# Editing a minibinder against a YslB family protein

Our target is a YslB family protein from Fructilactobacillus.

Target sequence: MSKQNPSDFNKYQDLVPDLTDWNNFILRDELLPDLLNDDLSDILYWAGKNLAIKFPVTNSDLPAFFATNHWGTLNKQKESSQKVVWQLTGQPINNRLKMNKDCEFMLETGFLAQTQEQNSGSLSEAEYKKKLTGGIEITVVTDPNQPAPEQAENPTVVFPQTDPE

Starting binder: SLAELIAEPAERILPAHAEYRVAKANANSPEGERRFAEKTDEVVDIIFEFSKALYPGLEEYLREQNQ

Predicted starting complex, target first:
């Protein structure tokens, strides 16, 4: 977009009233696409992996991490030793698709790939697709014959919860 | 204004992105791959610095961890 002015900003804000969702939209769907163009998807996938290295999350806490960052509602659909299929839904997803039908979800995809790689110990990669029924499907594939590369070890992110479960 | 909001990030990201593209085109050896990863990390670090101001949920979570 070569033309941006204050009245356009106000129009976006009317469409997405939650300030955090609005700030996510500005970064993910306006600023970074404009600056990174054709490299956006590759860079954000890498960024998602780096974020997971900085903030390691257990598989059971992934839905809470996604909710806290307004990335959406995350649910596991299928799981096997070599593949995990996630569904990503909710108002943040609906708002981004409404505002920008071509929005990417590579940050979330890279985060899930790296999280699986760290938690399984084996090389993992992921991809996503937009579902016709709504929401995003993210598929993480793990190669059990290839060990994960060594990474800096950071403390696992802990969500407040009742310990005696 | 929006122009003021994006001016500083553009001044930082644009040269880092240009170096990323050069490193990507020259990633034809183990040394080239290491430099490409380095330049990718530099772009990503700028994105994270900027996104802290735009992702208050993550900052709030991290503050709760320090209690």
């Amino acid at each position: 977009m070569s033309k941006q002015n204050p009245s356009d900003f106000n129009k976006y804000q009317d469409l997405v009233p939650d300030l955090t969702d609005w700030n996510n939209f500005i970064l993910r769907d306006e600023l970074l696409p404009d600056l990174l163009n054709d490299d956006l998807s590759d860079i954000l996938y890498w960024a998602g992996k780096n974020l997971a290295i900085k903030f390691p999350v257990t598989n059971s806490d992934l839905p809470a991490f996604f909710a806290t960052n307004h990335w959406g509602t995350l649910n596991k659909q299928k799981e096997s030793s070599q593949k995990v299929v996630w569904q990503l839904t909710g108002q943040p997803i609906n708002n981004r698709l409404k505002m920008n039908k071509d929005c990417e979800f590579m940050l979330e995809t890279g985060f899930l790939a790296q999280t699986q790689e760290q938690n399984s110990g084996s090389l993992s990669e992921a991809e996503y697709k937009k579902k016709l029924t709504g929401g995003i499907e993210i598929t993480v594939v793990t190669d059990p014959n290839q060990p994960a590369p060594e990474q800096a070890e950071n403390p696992t992110v802990v969500f407040p919860q009742t310990d005696p479960e | 204004s929006l122009a003021e909001l994006i001016a500083e990030p553009a001044e930082r990201i644009l040269p880092a992105h240009a170096e990323y593209r050069v490193a990507k085109a020259n990633a034809n050896s183990p040394e080239g791959e290491r430099r490409f990863a380095e330049k990718t990390d530099e772009v990503v670090d700028i994105i994270f610095e900027f996104s802290k101001a735009l992702y208050p949920g993550l900052e709030e979570y991290l503050r709760e961890q320090n209690q």

Every structure we discuss, and every effect on binding, is a computed prediction rather than a measurement.

## 1. Y20E

We begin in the binder's first helix with Y20E, which is predicted to destabilize the complex severely. Tyr20 rests against the target's Asp39 and Ile43. Glutamate gives up that packing and puts a negative charge beside Asp39, and the binder shifts. Lost packing and repulsion probably both hurt, so tyrosine stays.

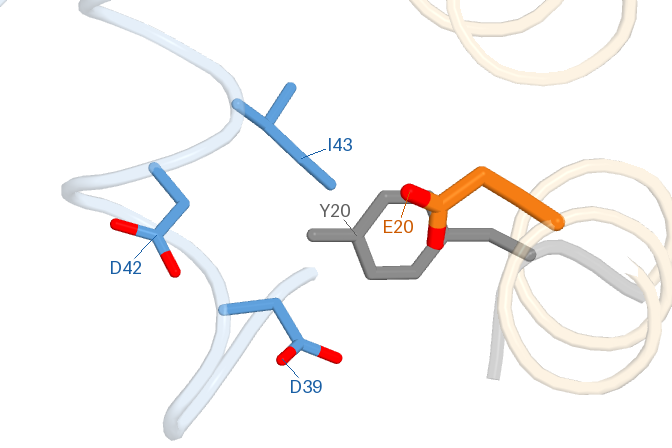
Y20E, with the old side chain in gray, the new one in orange, and target residues Asp39, Asp42 and Ile43 in blue. Each close-up shows one of several predicted models, with close polar atoms joined by dashes; the discussion ignores those that don't recur across predictions.

## 2. L62F

In the second helix, L62F leaves predicted stability about the same. Leucine and phenylalanine both lie against the target's Phe55, so the ring finds no new partner. Like every neutral edit, it is not carried forward.

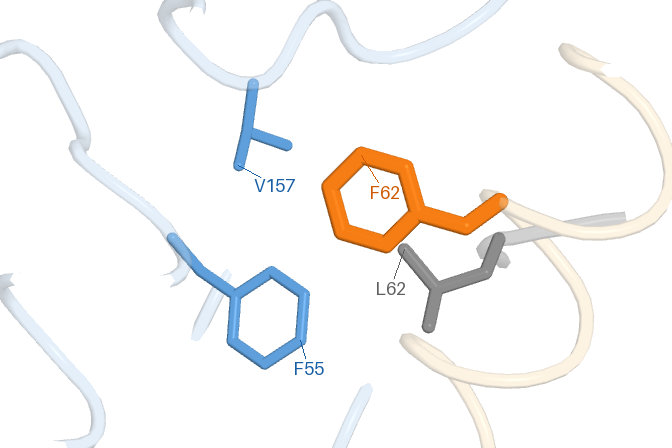
L62F beside target residues Phe55 and Val157.

## 3. Q65I

Near the binder's C-terminus, Q65I makes no real difference to the prediction. Gln65 hydrogen-bonds to the backbone of the target's Val158, while isoleucine has no lasting contact and the binder moves. That bond looks dispensable.

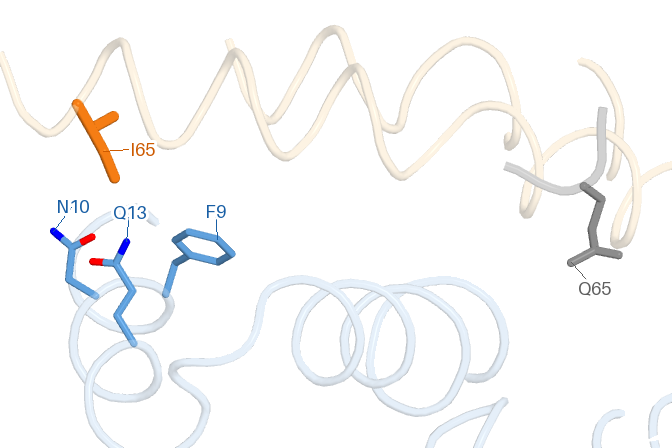
Q65I, with the old binder overlaid on the new pose, near target residues Phe9, Asn10 and Gln13.

## 4. V44Y

V44Y, in the second helix, is predicted to destabilize the complex greatly, and is dropped. Val44 nestles among the target's Trp46, Ala47 and Asn50. With tyrosine, the binder cannot be placed reliably, so we can only infer that the ring is too large for the space.

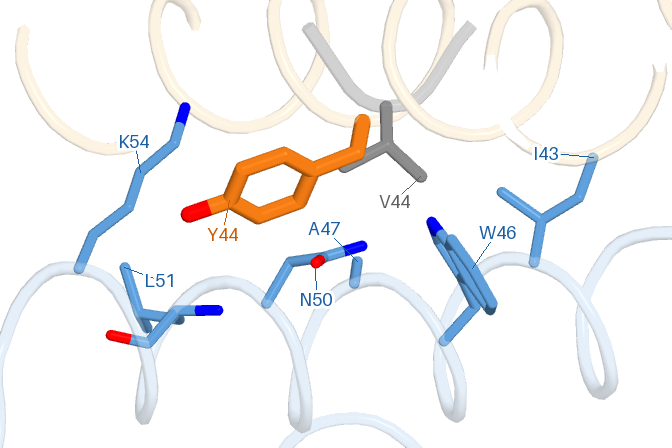
V44Y among target residues including Trp46, Ala47 and Asn50.

## 5. L2V

At the start of the first helix, L2V is predicted to be neutral. Neither side chain touches the target consistently in this pose, so there is apparently little to gain or lose.

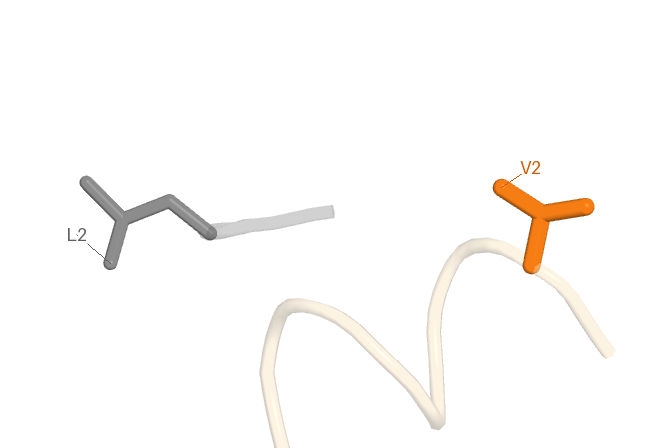
L2V, with the old binder overlaid on the new pose and no target residue near enough to draw.

## 6. L58I

Predicted stability also holds level with L58I, in the second helix. Isoleucine keeps leucine's contact with the target's Phe65 and adds Phe55, but loses a backbone hydrogen bond to Asn69. The backbones of binder Ala53 and Leu54 gain bonds to target Asn24. These changes may simply offset each other.

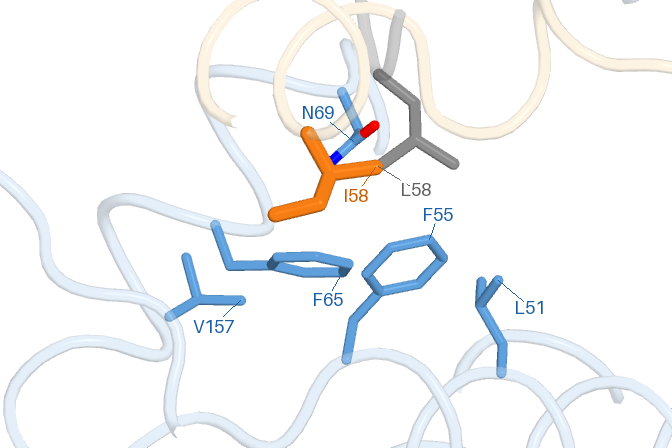
L58I with target residues including Phe55, Phe65 and Asn69.

## 7. Y61N

Y61N has essentially no predicted effect. That may surprise you, since Tyr61 touches the target's Thr68, Val157, Val158 and Phe159 and bonds to the backbone of the last two, while asparagine keeps none of this. Either that patch matters little, or new packing by binder Ile13 and Phe50 compensates.

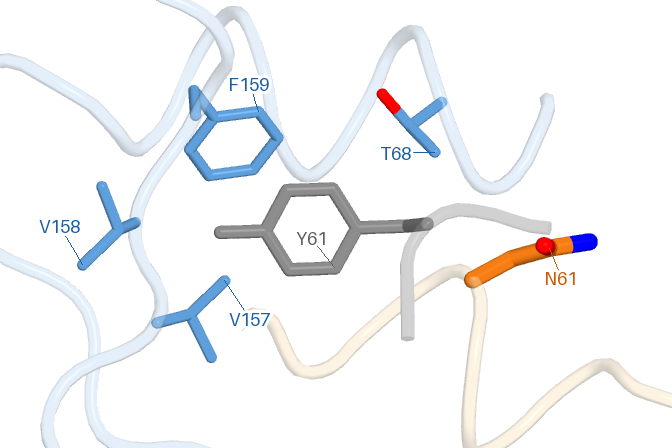
Y61N beside target residues Thr68, Val157, Val158 and Phe159.

## 8. Q65Y

With Q65Y, the complex is predicted to be about as stable as before. Like isoleucine, tyrosine loses the bond to the target's Val158 and finds no steady replacement. Binder Leu14 also slips off target Leu35, without evident cost.

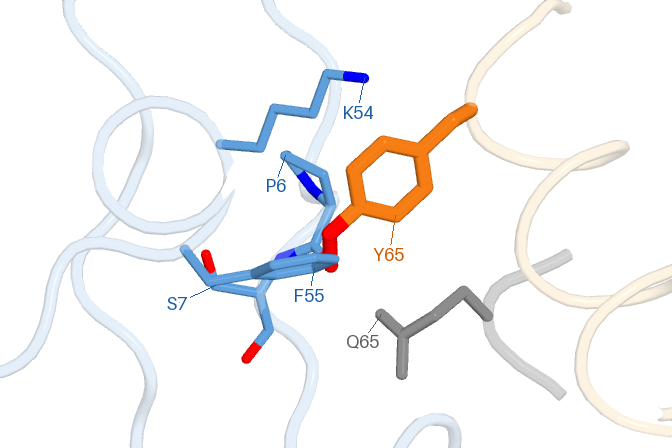
Q65Y, with the old binder overlaid on the new pose, near target residues Pro6, Ser7, Lys54 and Phe55.

## 9. Y20V

Back in the first helix, Y20V is predicted to destabilize the complex sharply. Valine loses the ring's contacts with target Asp39 and Ile43, and the binder shifts. Valine is uncharged, so repulsion cannot explain both results here; the missing ring is the likelier common cause. We still hold the starting design.

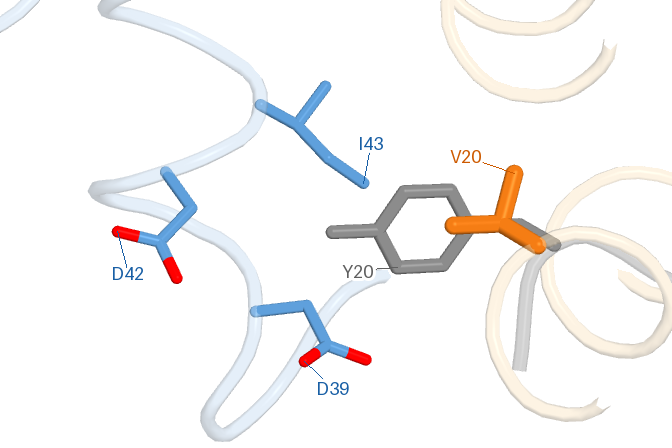
Y20V with target residues Asp39, Asp42 and Ile43.

## 10. S51D

S51D, in the second helix, is predicted to stabilize the complex and gives us the best design so far. Ser51 only grazes the target's Leu27, whereas aspartate sits against it and hydrogen-bonds to Asn23, whose amide suits a carboxylate.

The binder also resettles: its Leu54 reaches target Ile26, its Tyr55 meets target Leu19 and Thr20, and its Ile6 leaves target Leu31. The gain may come from the bond, the new seating, or both.

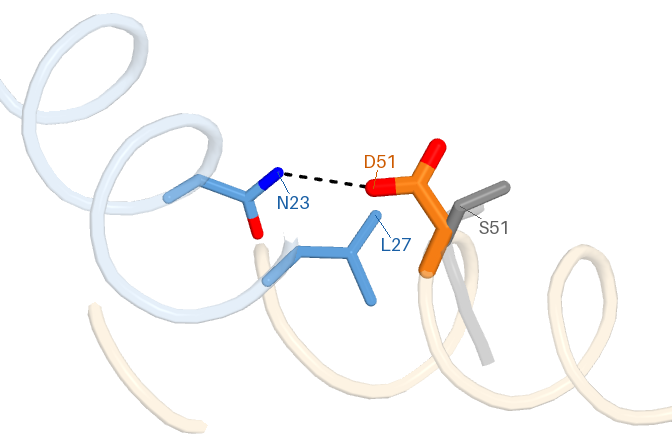
S51D beside target residues Asn23 and Leu27.

## 11. H17L

Added on top of S51D, H17L is predicted to destabilize the complex, so histidine stays. From the first helix, His17 hydrogen-bonds to the target's Asp39 and the backbone of Leu35. Leucine still touches target Leu36, but its side chain can make neither bond. That loss seems to outweigh the contacts gained elsewhere.

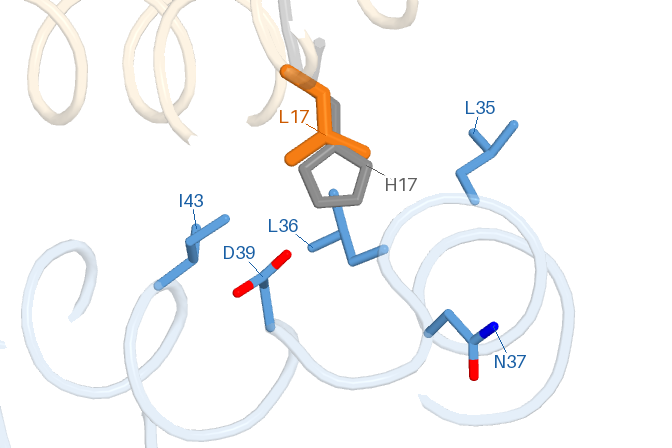
H17L with target residues including Leu35, Leu36 and Asp39.

## 12. Y20V

Y20V returns, now alongside Asp51, and a large destabilization is again predicted. Valine still fails to replace the packing on target Asp39 and Ile43, suggesting that the new pose depends on Tyr20 too. The edit is discarded.

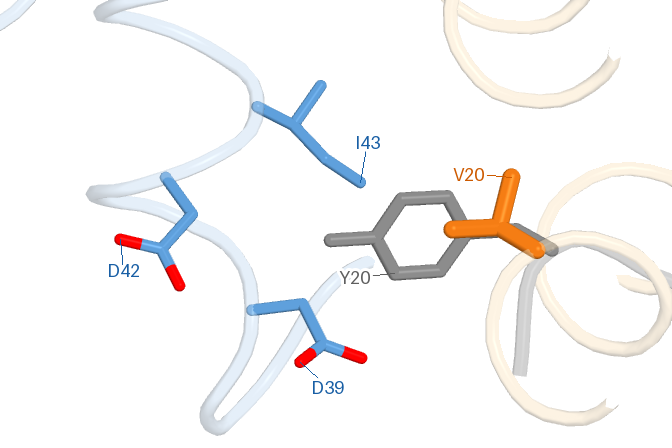
Y20V near the target's Asp39, Asp42 and Ile43.

## 13. Y61F

Y61F removes only a hydroxyl, yet is predicted to destabilize the complex and is not kept. In the best design so far, Tyr61 has no steady partner. Phenylalanine settles against the target's Phe159, the pose changes, and binder Asp51 loses target Asn23 and Leu27. A local gain seems to cost more useful contacts elsewhere.

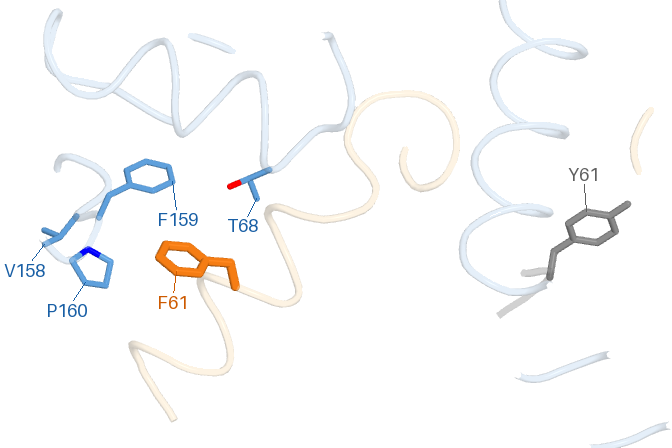
Y61F, with the old binder overlaid on the new pose, near target residues Thr68, Val158, Phe159 and Pro160.

## 14. H17N

H17N is predicted to leave stability much as it is. Asparagine loses the bond to the backbone of target Leu35, but still touches Leu36 and bonds to Asp39. Compare that with leucine: the bond to Asp39 is probably the one that counts.

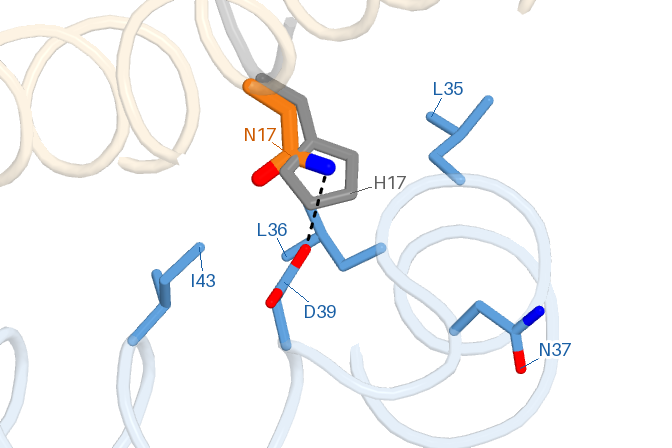
H17N with target residues including Leu35, Leu36 and Asp39.

## 15. Y55R

For Y55R, in the second helix, no appreciable change is predicted. Tyr55 lies against the target's Leu19, Thr20 and Asn23, and its backbone bonds to Asn23. Arginine gives up Asn23 but keeps Leu19 and hydrogen-bonds to Thr20, apparently an even trade.

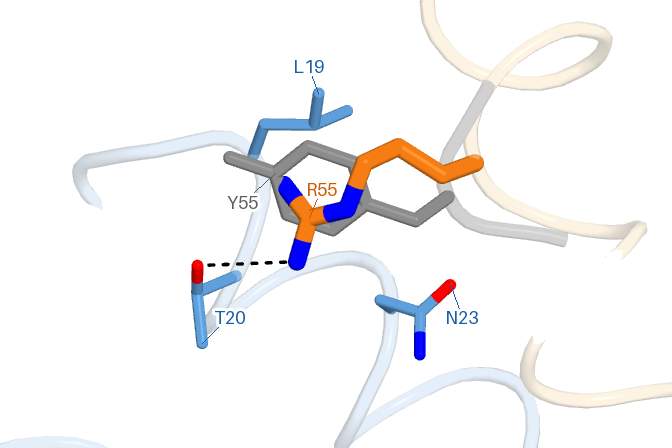
Y55R beside target residues Leu19, Thr20 and Asn23.

## 16. L14R

In the first helix, L14R is predicted to stabilize the complex, and it joins S51D in the best design so far. Both side chains lean on the target's Leu35, so the local contacts do not explain the gain. Farther away, binder Tyr61 picks up target Trp22 and binder Leu62 picks up target Leu19, which may contribute.

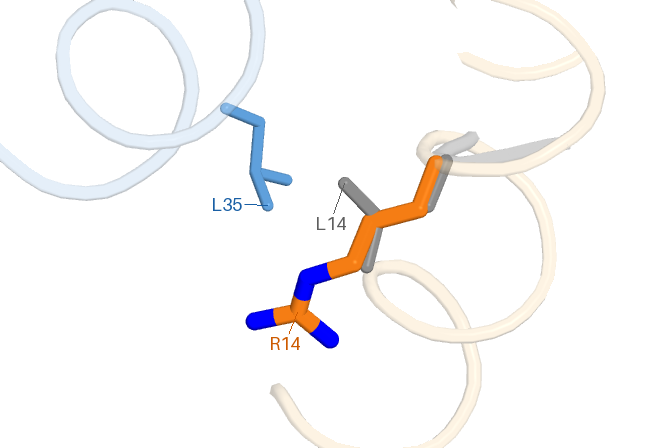
L14R beside target residue Leu35.

## 17. L62F

We revisit L62F, and again the predicted effect is negligible. Leu62 now touches the target's Phe9, Val16 and Leu19. Phenylalanine meets Leu19 and Trp22 instead, while binder Tyr61 loses Trp22. Hydrophobic contact seems merely to be redistributed.

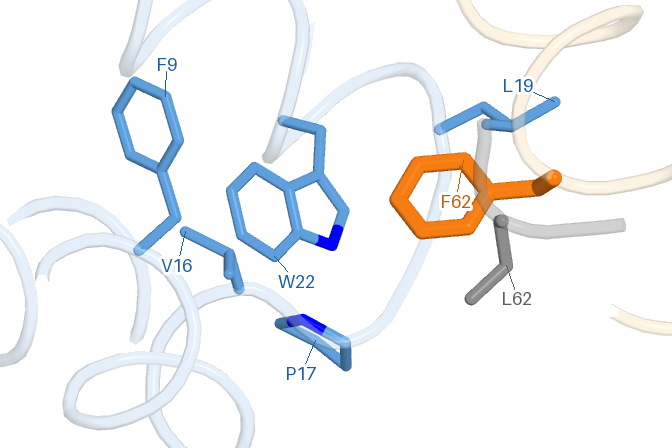
L62F with target residues including Phe9, Val16, Leu19 and Trp22.

## 18. V43K

V43K, in the second helix, is predicted to destabilize the complex heavily and is dropped. Lysine keeps valine's contact with target Ile43 and even reaches Leu36, but placing a charge among these nonpolar side chains is probably costly. Binder His17 also loses its bond to the backbone of target Leu35.

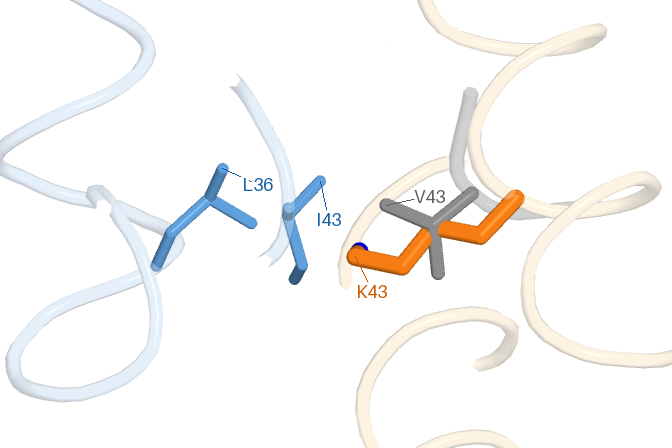
V43K beside target residues Leu36 and Ile43.

## What this target wants

The best design overall carries S51D and L14R, and is predicted to form a far more stable complex than the starting binder, with a confidently modelled interface.

Final binder: SLAELIAEPAERIRPAHAEYRVAKANANSPEGERRFAEKTDEVVDIIFEFDKALYPGLEEYLREQNQ

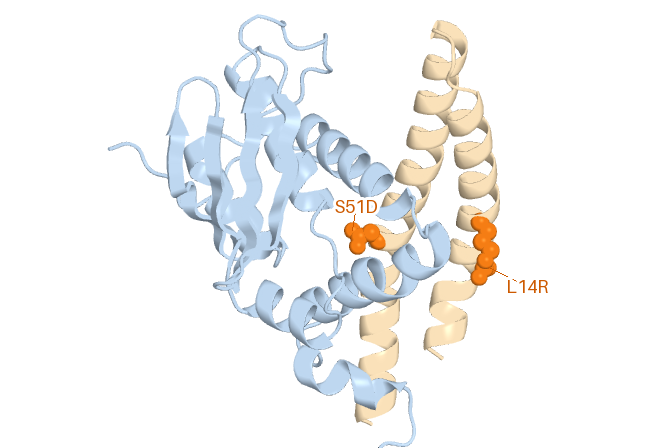
The final complex, with the target in pale blue, the binder in pale orange, and the S51D and L14R side chains as orange spheres.

So what do the predictions favor? In the binder's first helix, they favor the ring of Tyr20 against target Asp39 and Ile43, a hydrogen-bond donor at position 17 facing Asp39, and arginine over leucine at 14. Binder Arg21 and Lys24 form salt bridges with the target's acidic Asp39 and Asp42 patch, though no edit tests them.

In the second helix, they favor compact, nonpolar side chains at 43 and 44, and aspartate at 51 to meet target Asn23. Around these, also untested, binder Ile47, Phe48 and Phe50 cover a set of target leucines, and binder Asp41 bonds to target Trp46.

The predictions argue against removing the ring at binder position 20, losing hydrogen bonding at 17, or putting lysine at 43 or a bulky ring at 44. The binder's C-terminal stretch is more forgiving, provided an edit there does not draw Asp51 away from the target.